# Redesigning a helical minibinder against an Smr domain-containing protein

The site on this Smr domain-containing protein from Ignavibacteriota poses a problem of mixed chemistry. Its helical surface carries a small patch of valine and isoleucine, with acidic residues at one end and basic residues at the other, so a binder meets hydrocarbon and both kinds of charge in a short stretch. Every structure and binding effect described here is a computational prediction, and none was measured.

Target sequence: MHNYIYTLDIAHPPVSSDEAEVIMQVEVRKIRNSSSLRVLKIIHGYGSGGRGGTLKTTIRNWLFENRSSFRCMIDGEQANIYNEDIQQMLRECGHNADTDLRSPNRGITIVWVK

Starting binder, 74 residues: MPSEEELRAEARRYEAEVRRIIRRIRERGHGDDDDDDIEFFAQMARYLEKALARGDVPLVRLIIRLLLEELRRQ

Backbone model:
Amino acid sequence: MHNYIYTLDIAHPPVSSDEAEVIMQVEVRKIRNSSSLRVLKIIHGYGSGGRGGTLKTTIRNWLFENRSSFRCMIDGEQANIYNEDIQQMLRECGHNADTDLRSPNRGITIVWVK
Amino acid sequence: MPSEEELRAEARRYEAEVRRIIRRIRERGHGDDDDDDIEFFAQMARYLEKALARGDVPLVRLIIRLLLEELRRQ
């Protein structure tokens, strides 16, 4: 079983919004250039402990603005086995045991890069 | 802890290094594959310039660290 998902945690400890944008440039490029990684799972939080809500907004806005750089973004709230983007991702990339593909999580965003 | 002046000097050295890397890629490149690398390094230099202009020390340090990680690949 190949693990094609890279998990990026920018919420523990939280980074600033400007730091998040720089990190996103680097991390999307890392996945794009990888021989084995295809998906970026971002842990950004959702609304307490400092910058959770602001960071979530920054990340999702950045992803929307830069969506030509990847195939799609999937809000963690929409992650489950019936999600059409997740099903297509699993068909193309293979099965994956990550529970965040099957259970909604409002503190993450899943980015299918390639 | 380095002073703001020391950090600015360090950042200028990395900007110069990035420009040298871009020149090297252009001199040996065969076009399209190298354009992504040139754009990435140019963007990182722009982020570094903006962070310095704001005096955002943590951001400058982060950008330098991320550039060091990329330069090791060279």

The binder uses its second and third helices. Its F40, M44, Y47, L62, I63 and L66 cover target V22, I23 and V26. At the acidic end, binder L59 rests on target D18 and E19, and binder R54 pairs with D18. At the basic end, binder D37 and E70 form salt bridges with target R29. All replacements are in the binder, and each mutant is compared with its parent, the best design up to that point.

## F to A at position 40, Q to K at 43, R to Q at 54 and P to A at 58

This mutant is predicted to be strongly deleterious, and no reliable complex emerges. In the parent's second helix, F40 covers target V26 and R29, Q43 lies against target Q25, and R54 pairs with target D18. P58, in the third helix, only grazes target E19. Losing both an aromatic ring and a salt bridge could explain the result, but the four effects cannot be separated.

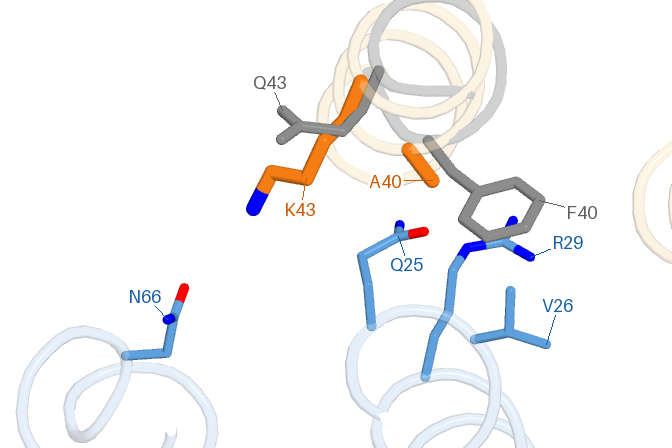
F to A at position 40 and Q to K at 43 near target Q25, V26 and R29, with old side chains gray, new ones orange and target residues blue. Throughout, dashed lines are the polar contacts of just the one model drawn; the text goes by what most predictions agree on, which may be fewer bonds.

## Q to H at position 43, R to Y at 54, L to W at 59 and E to Y at 70

Predicted binding is greatly reduced, with no dependable placement of the binder. The tyrosines cannot reproduce the salt bridges to target D18 and R29. Tryptophan may also crowd target D18 and E19, where leucine fits, while histidine alters the contact with target Q25. Any of these could contribute.

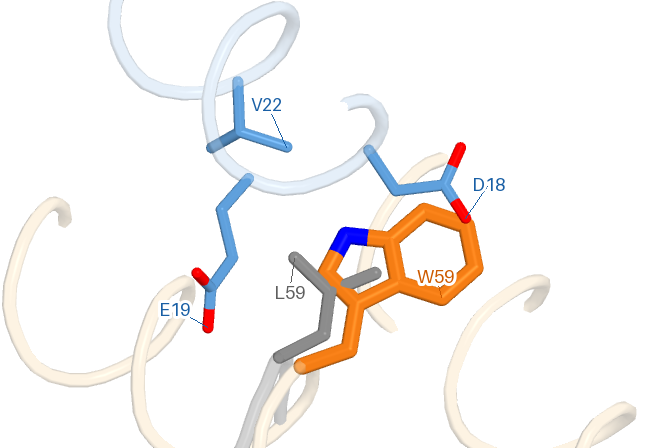
L to W at position 59 beside target D18, E19 and V22, with the mutant overlaid on the parent's pose.

## F to L at position 40 and Y to F at 47

The pair is expected to hurt badly, leaving the binding mode unresolved. Both replacements look conservative. However, leucine lacks the flat face that F40 presents to target V26 and R29, and phenylalanine removes the hydroxyl from a ring lying on target V22 and polar Q25. Either loss may matter.

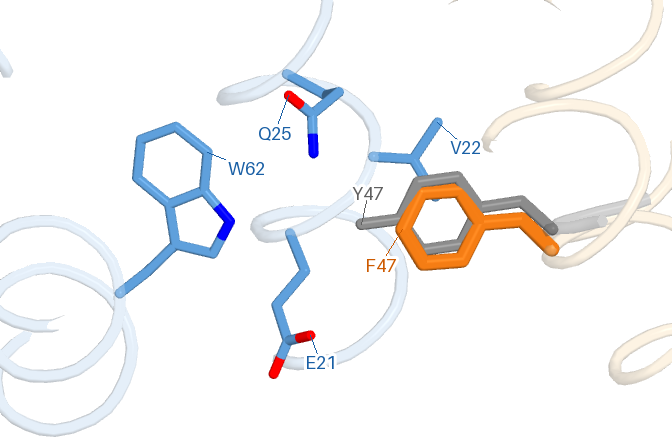
Y to F at position 47 with target E21, V22, Q25 and W62.

## L to Y at position 59

This replacement alone is predicted to be highly deleterious, and the binder finds no convincing position. L59 sits early in the third helix, against target D18 and E19. Those acidic neighbors might seem to invite a hydroxyl, but a long, rigid ring probably fits the space less well than leucine.

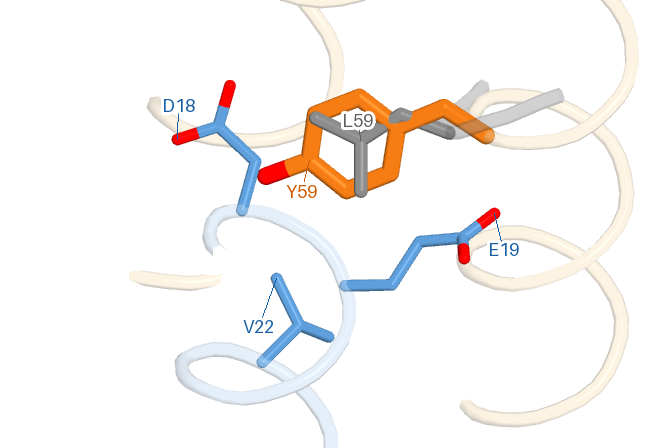
L to Y at position 59 next to target D18, E19 and V22.

## I to M at position 63

Predicted binding is improved, and this mutant becomes the parent. Both side chains reach from the third helix to target V22, but methionine is unbranched and more flexible, which may let the helices settle differently.

The surrounding contacts do shift. Binder F40 adds target Q25, F41 gains target R29, and M44 leaves the two target valines for Q25. Binder Y47 stops packing against Q25, and in the new parent it hydrogen-bonds to that residue and to target E21.

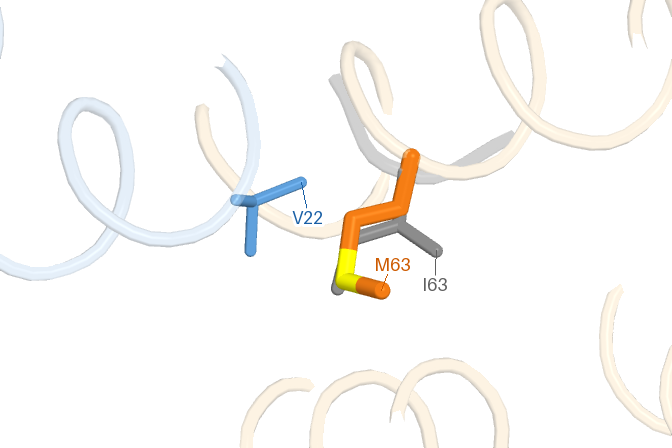
I to M at position 63 beside target V22.

## F to K at position 40

Lysine here is expected to hurt severely, and no credible pose remains. F40 now spans target Q25, V26 and R29. The replacement removes that broad ring and brings a positive charge toward an arginine, so lost packing and repulsion are both plausible causes.

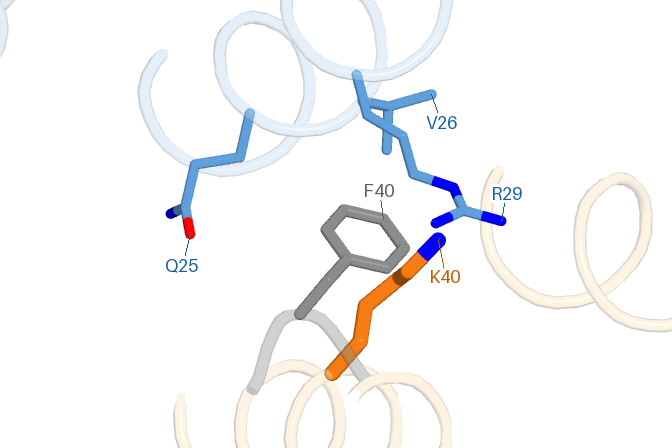
F to K at position 40, superimposed on the parent's pose, with target Q25, V26 and R29.

## E to R at position 70

Predicted binding is sharply reduced, and the complex becomes uncertain. From late in the third helix, E70 touches target V26 and forms a salt bridge with R29. Arginine reverses the charge beside target R29 and K30, probably turning attraction into repulsion.

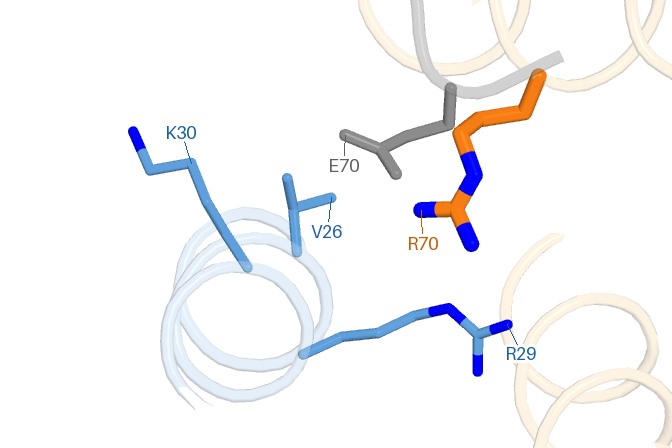
E to R at position 70 near target V26, R29 and K30.

## F to E at position 41, Y to F at 47, L to K at 62 and L to M at 66

Together these are predicted to be strongly deleterious, yielding no trustworthy arrangement. In the parent, F41 lies against target R29, L62 against target E19 and I23, and L66 against target V26. The new charges at 41 and 62 could complement their neighbors, but at the cost of nonpolar surface. Phenylalanine at 47 also cannot hydrogen-bond to target E21 or Q25. No single cause can be identified.

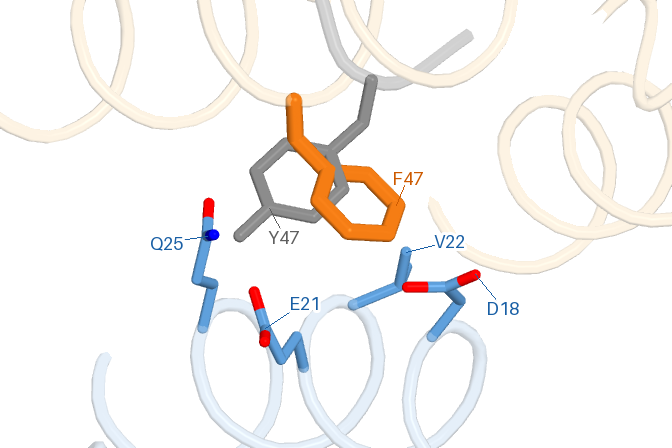
Y to F at position 47 among target D18, E21, V22 and Q25.

## F to M at position 40 and R to D at 54

This combination is expected to hurt greatly, with the binder's location left in doubt. Methionine keeps position 40 nonpolar but gives up the ring over target Q25, V26 and R29. Aspartate replaces the partner of target D18 with a like charge, close to where binder D56 already presents one. Either change could be responsible.

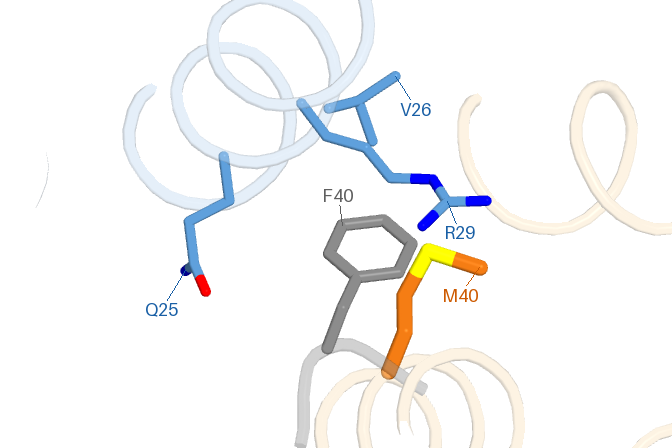
F to M at position 40 near target Q25, V26 and R29, shown in the parent's pose.

## R to E at position 54, L to A at 62, E to Q at 69 and E to F at 70

Predicted binding is much reduced, and no well-defined complex forms. The mutant removes salt-bridge partners for both target D18 and R29, and shortens the side chain covering target E19 and I23. Binder E69 only brushes target K30, so its replacement seems the mildest, though it is not tested alone.

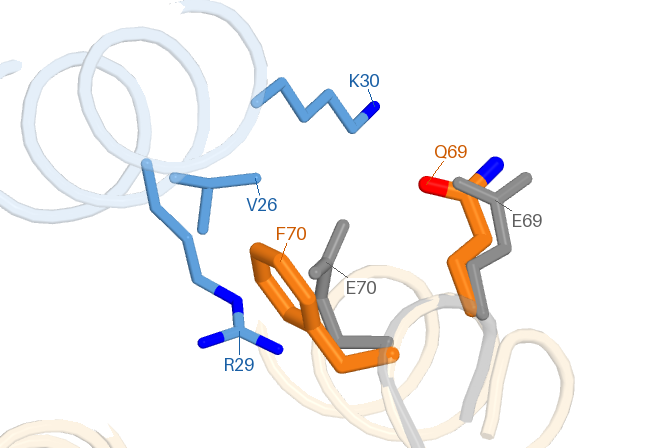
E to F at position 70 and E to Q at 69, overlaid on the parent's pose, with target V26, R29 and K30.

## D to E at position 36 and Y to Q at 47

The pair is predicted to be beneficial, and both replacements pass into the next parent. D36, in the second helix, has no persistent target contact, whereas the longer glutamate reaches target R32 to form a salt bridge. Glutamine at 47 keeps the hydrogen bond to target Q25 but gives up tyrosine's contacts with E21 and V22. A ring is evidently dispensable there in this setting, although the gain cannot be assigned to either replacement.

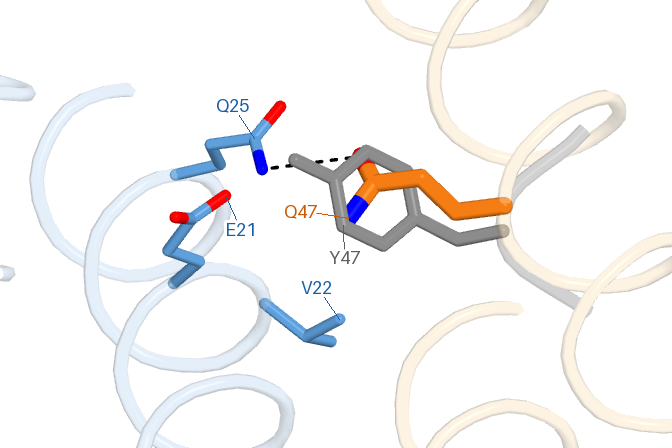
Y to Q at position 47 with target E21, V22 and Q25.

## H to G at position 30

Predicted binding is reduced. Neither residue at this first-helix position makes lasting contact with the target. Elsewhere, binder E70 loses its packing against target V26, and binder R28 moves away from target R29, which ought to ease repulsion. The contacts do not fully explain the result, but glycine may loosen the helix and disturb the fold.

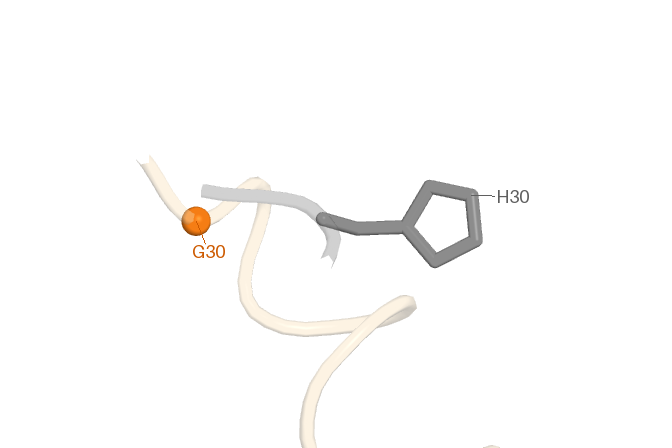
H to G at position 30, with the parent laid onto the mutant's pose and no target residue close enough to draw.

## R to A at position 8, A to S at 42, Q to E at 43 and Q to R at 47

This set is expected to help, and all four are carried forward. Arginine at 47 trades the hydrogen bond with target Q25 for a salt bridge with E21, matching the acidic end of the site. Positions 8 and 42 make no sustained target contact, and position 43 only skims Q25 before and after. The new ion pair is the most visible explanation, but its contribution is not isolated.

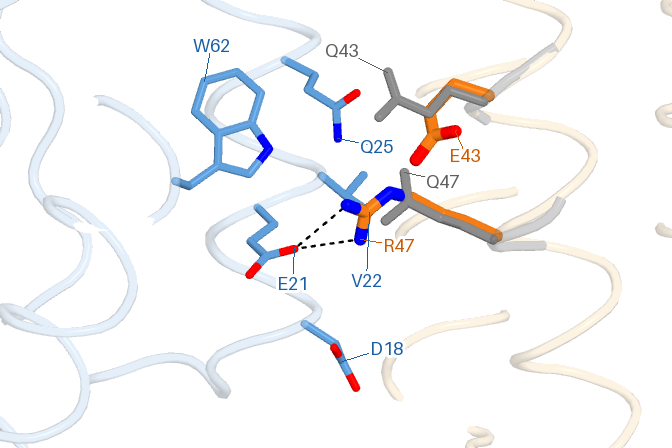
Q to R at position 47 and Q to E at 43 near target D18, E21, V22, Q25 and W62.

## E to A at position 27, D to A at 37, E to D at 39 and E to G at 70

These replacements are predicted to be strongly deleterious, although the binder still adopts a pose. Positions 27 and 39 have no stable target contacts. A37 scarcely reaches target R29, and G70 loses both R29 and V26, so the arginine's two salt bridges disappear. Binder E36 now pairs with R29 and L66 gains target I23, apparently without making up the loss.

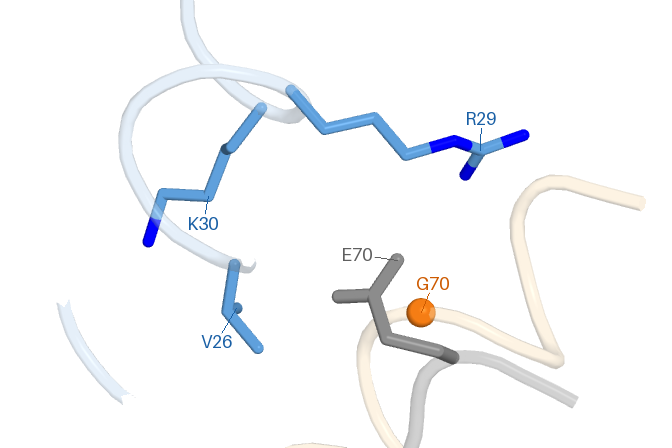
E to G at position 70 beside target V26, R29 and K30.

## E to V at position 43, L to F at 59, L to Q at 62 and E to A at 70

Predicted binding is greatly reduced, with no settled binding mode. The mutant puts a ring against target D18 and E19, brings a polar amide toward target I23, and removes a salt bridge to target R29. Position 43 has little contact to lose. The damage may well be shared.

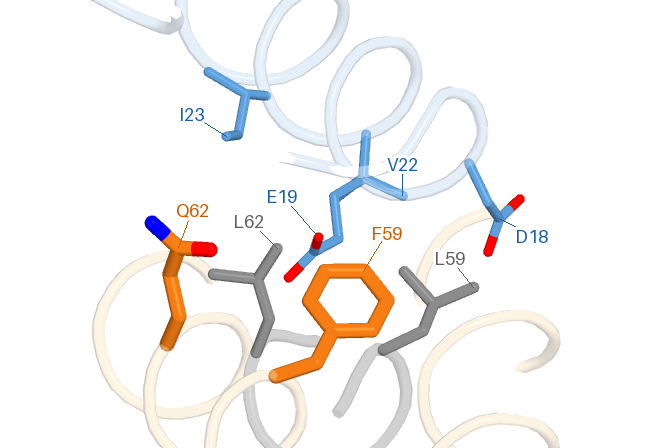
L to F at position 59 and L to Q at 62 with target D18, E19, V22 and I23.

## R to A at position 47 and M to K at 63

This pair is expected to hurt severely, and the complex cannot be modelled with confidence. Alanine removes the salt bridge to target E21, while lysine puts a charge where methionine covers target V22. Burying that charge is probably costly, but the two effects are confounded.

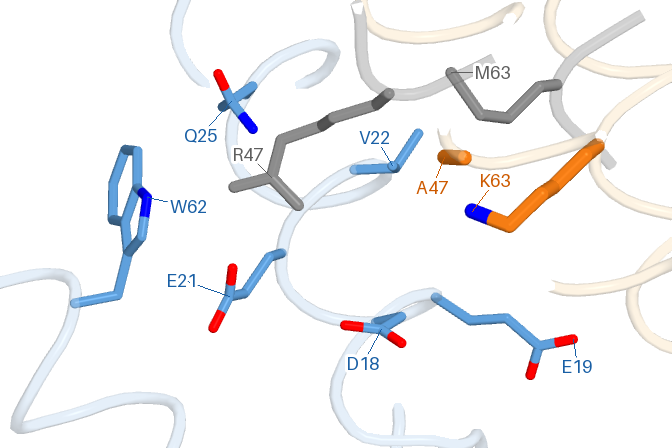
R to A at position 47 and M to K at 63 in the parent's pose, near target D18, E19, E21, V22 and Q25.

## The resulting design

The best design carries R to A at position 8, D to E at 36, A to S at 42, Q to E at 43, Y to R at 47 and I to M at 63. Its predicted binding is greatly improved over the start, and its interface is modelled with confidence.

Final binder: MPSEEELAAEARRYEAEVRRIIRRIRERGHGDDDDEDIEFFSEMARRLEKALARGDVPLVRLMIRLLLEELRRQ

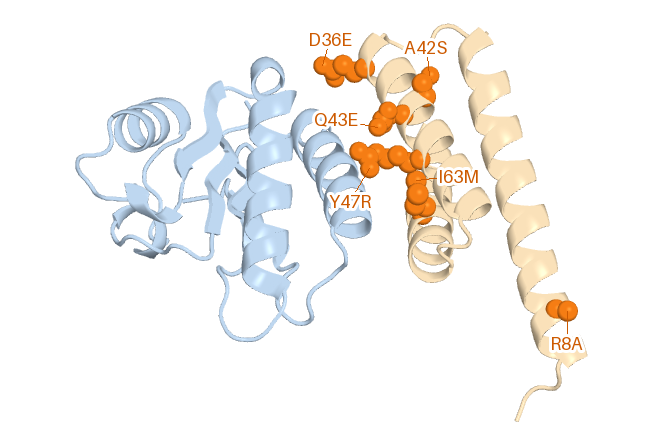
The whole final complex, with the target pale blue, the binder pale orange and side chains that differ from the start as orange spheres.

## What this target wants from a binder

The predictions favor a nonpolar center. Binder F40 spreads its ring over target Q25, V26 and R29, flanked by F41 and M44. Methionine is preferred to isoleucine at 63, against target V22, and leucines at 59, 62 and 66 complete the surface.

Around that center, they favor complementary charges: binder R47 and R54 for target E21 and D18, and binder D37 and E70 for target R29. The bridge from binder E36 to target R32 is less secure, since it is not among the final design's contacts.

The clearest things to avoid, each predicted to hurt on its own, are lysine at 40, tyrosine at 59, arginine at 70 and glycine at 30. Mutants that put charge at 62 or 63, or remove the arginine at 54, also fare poorly in the predictions, but that evidence comes only from combined replacements.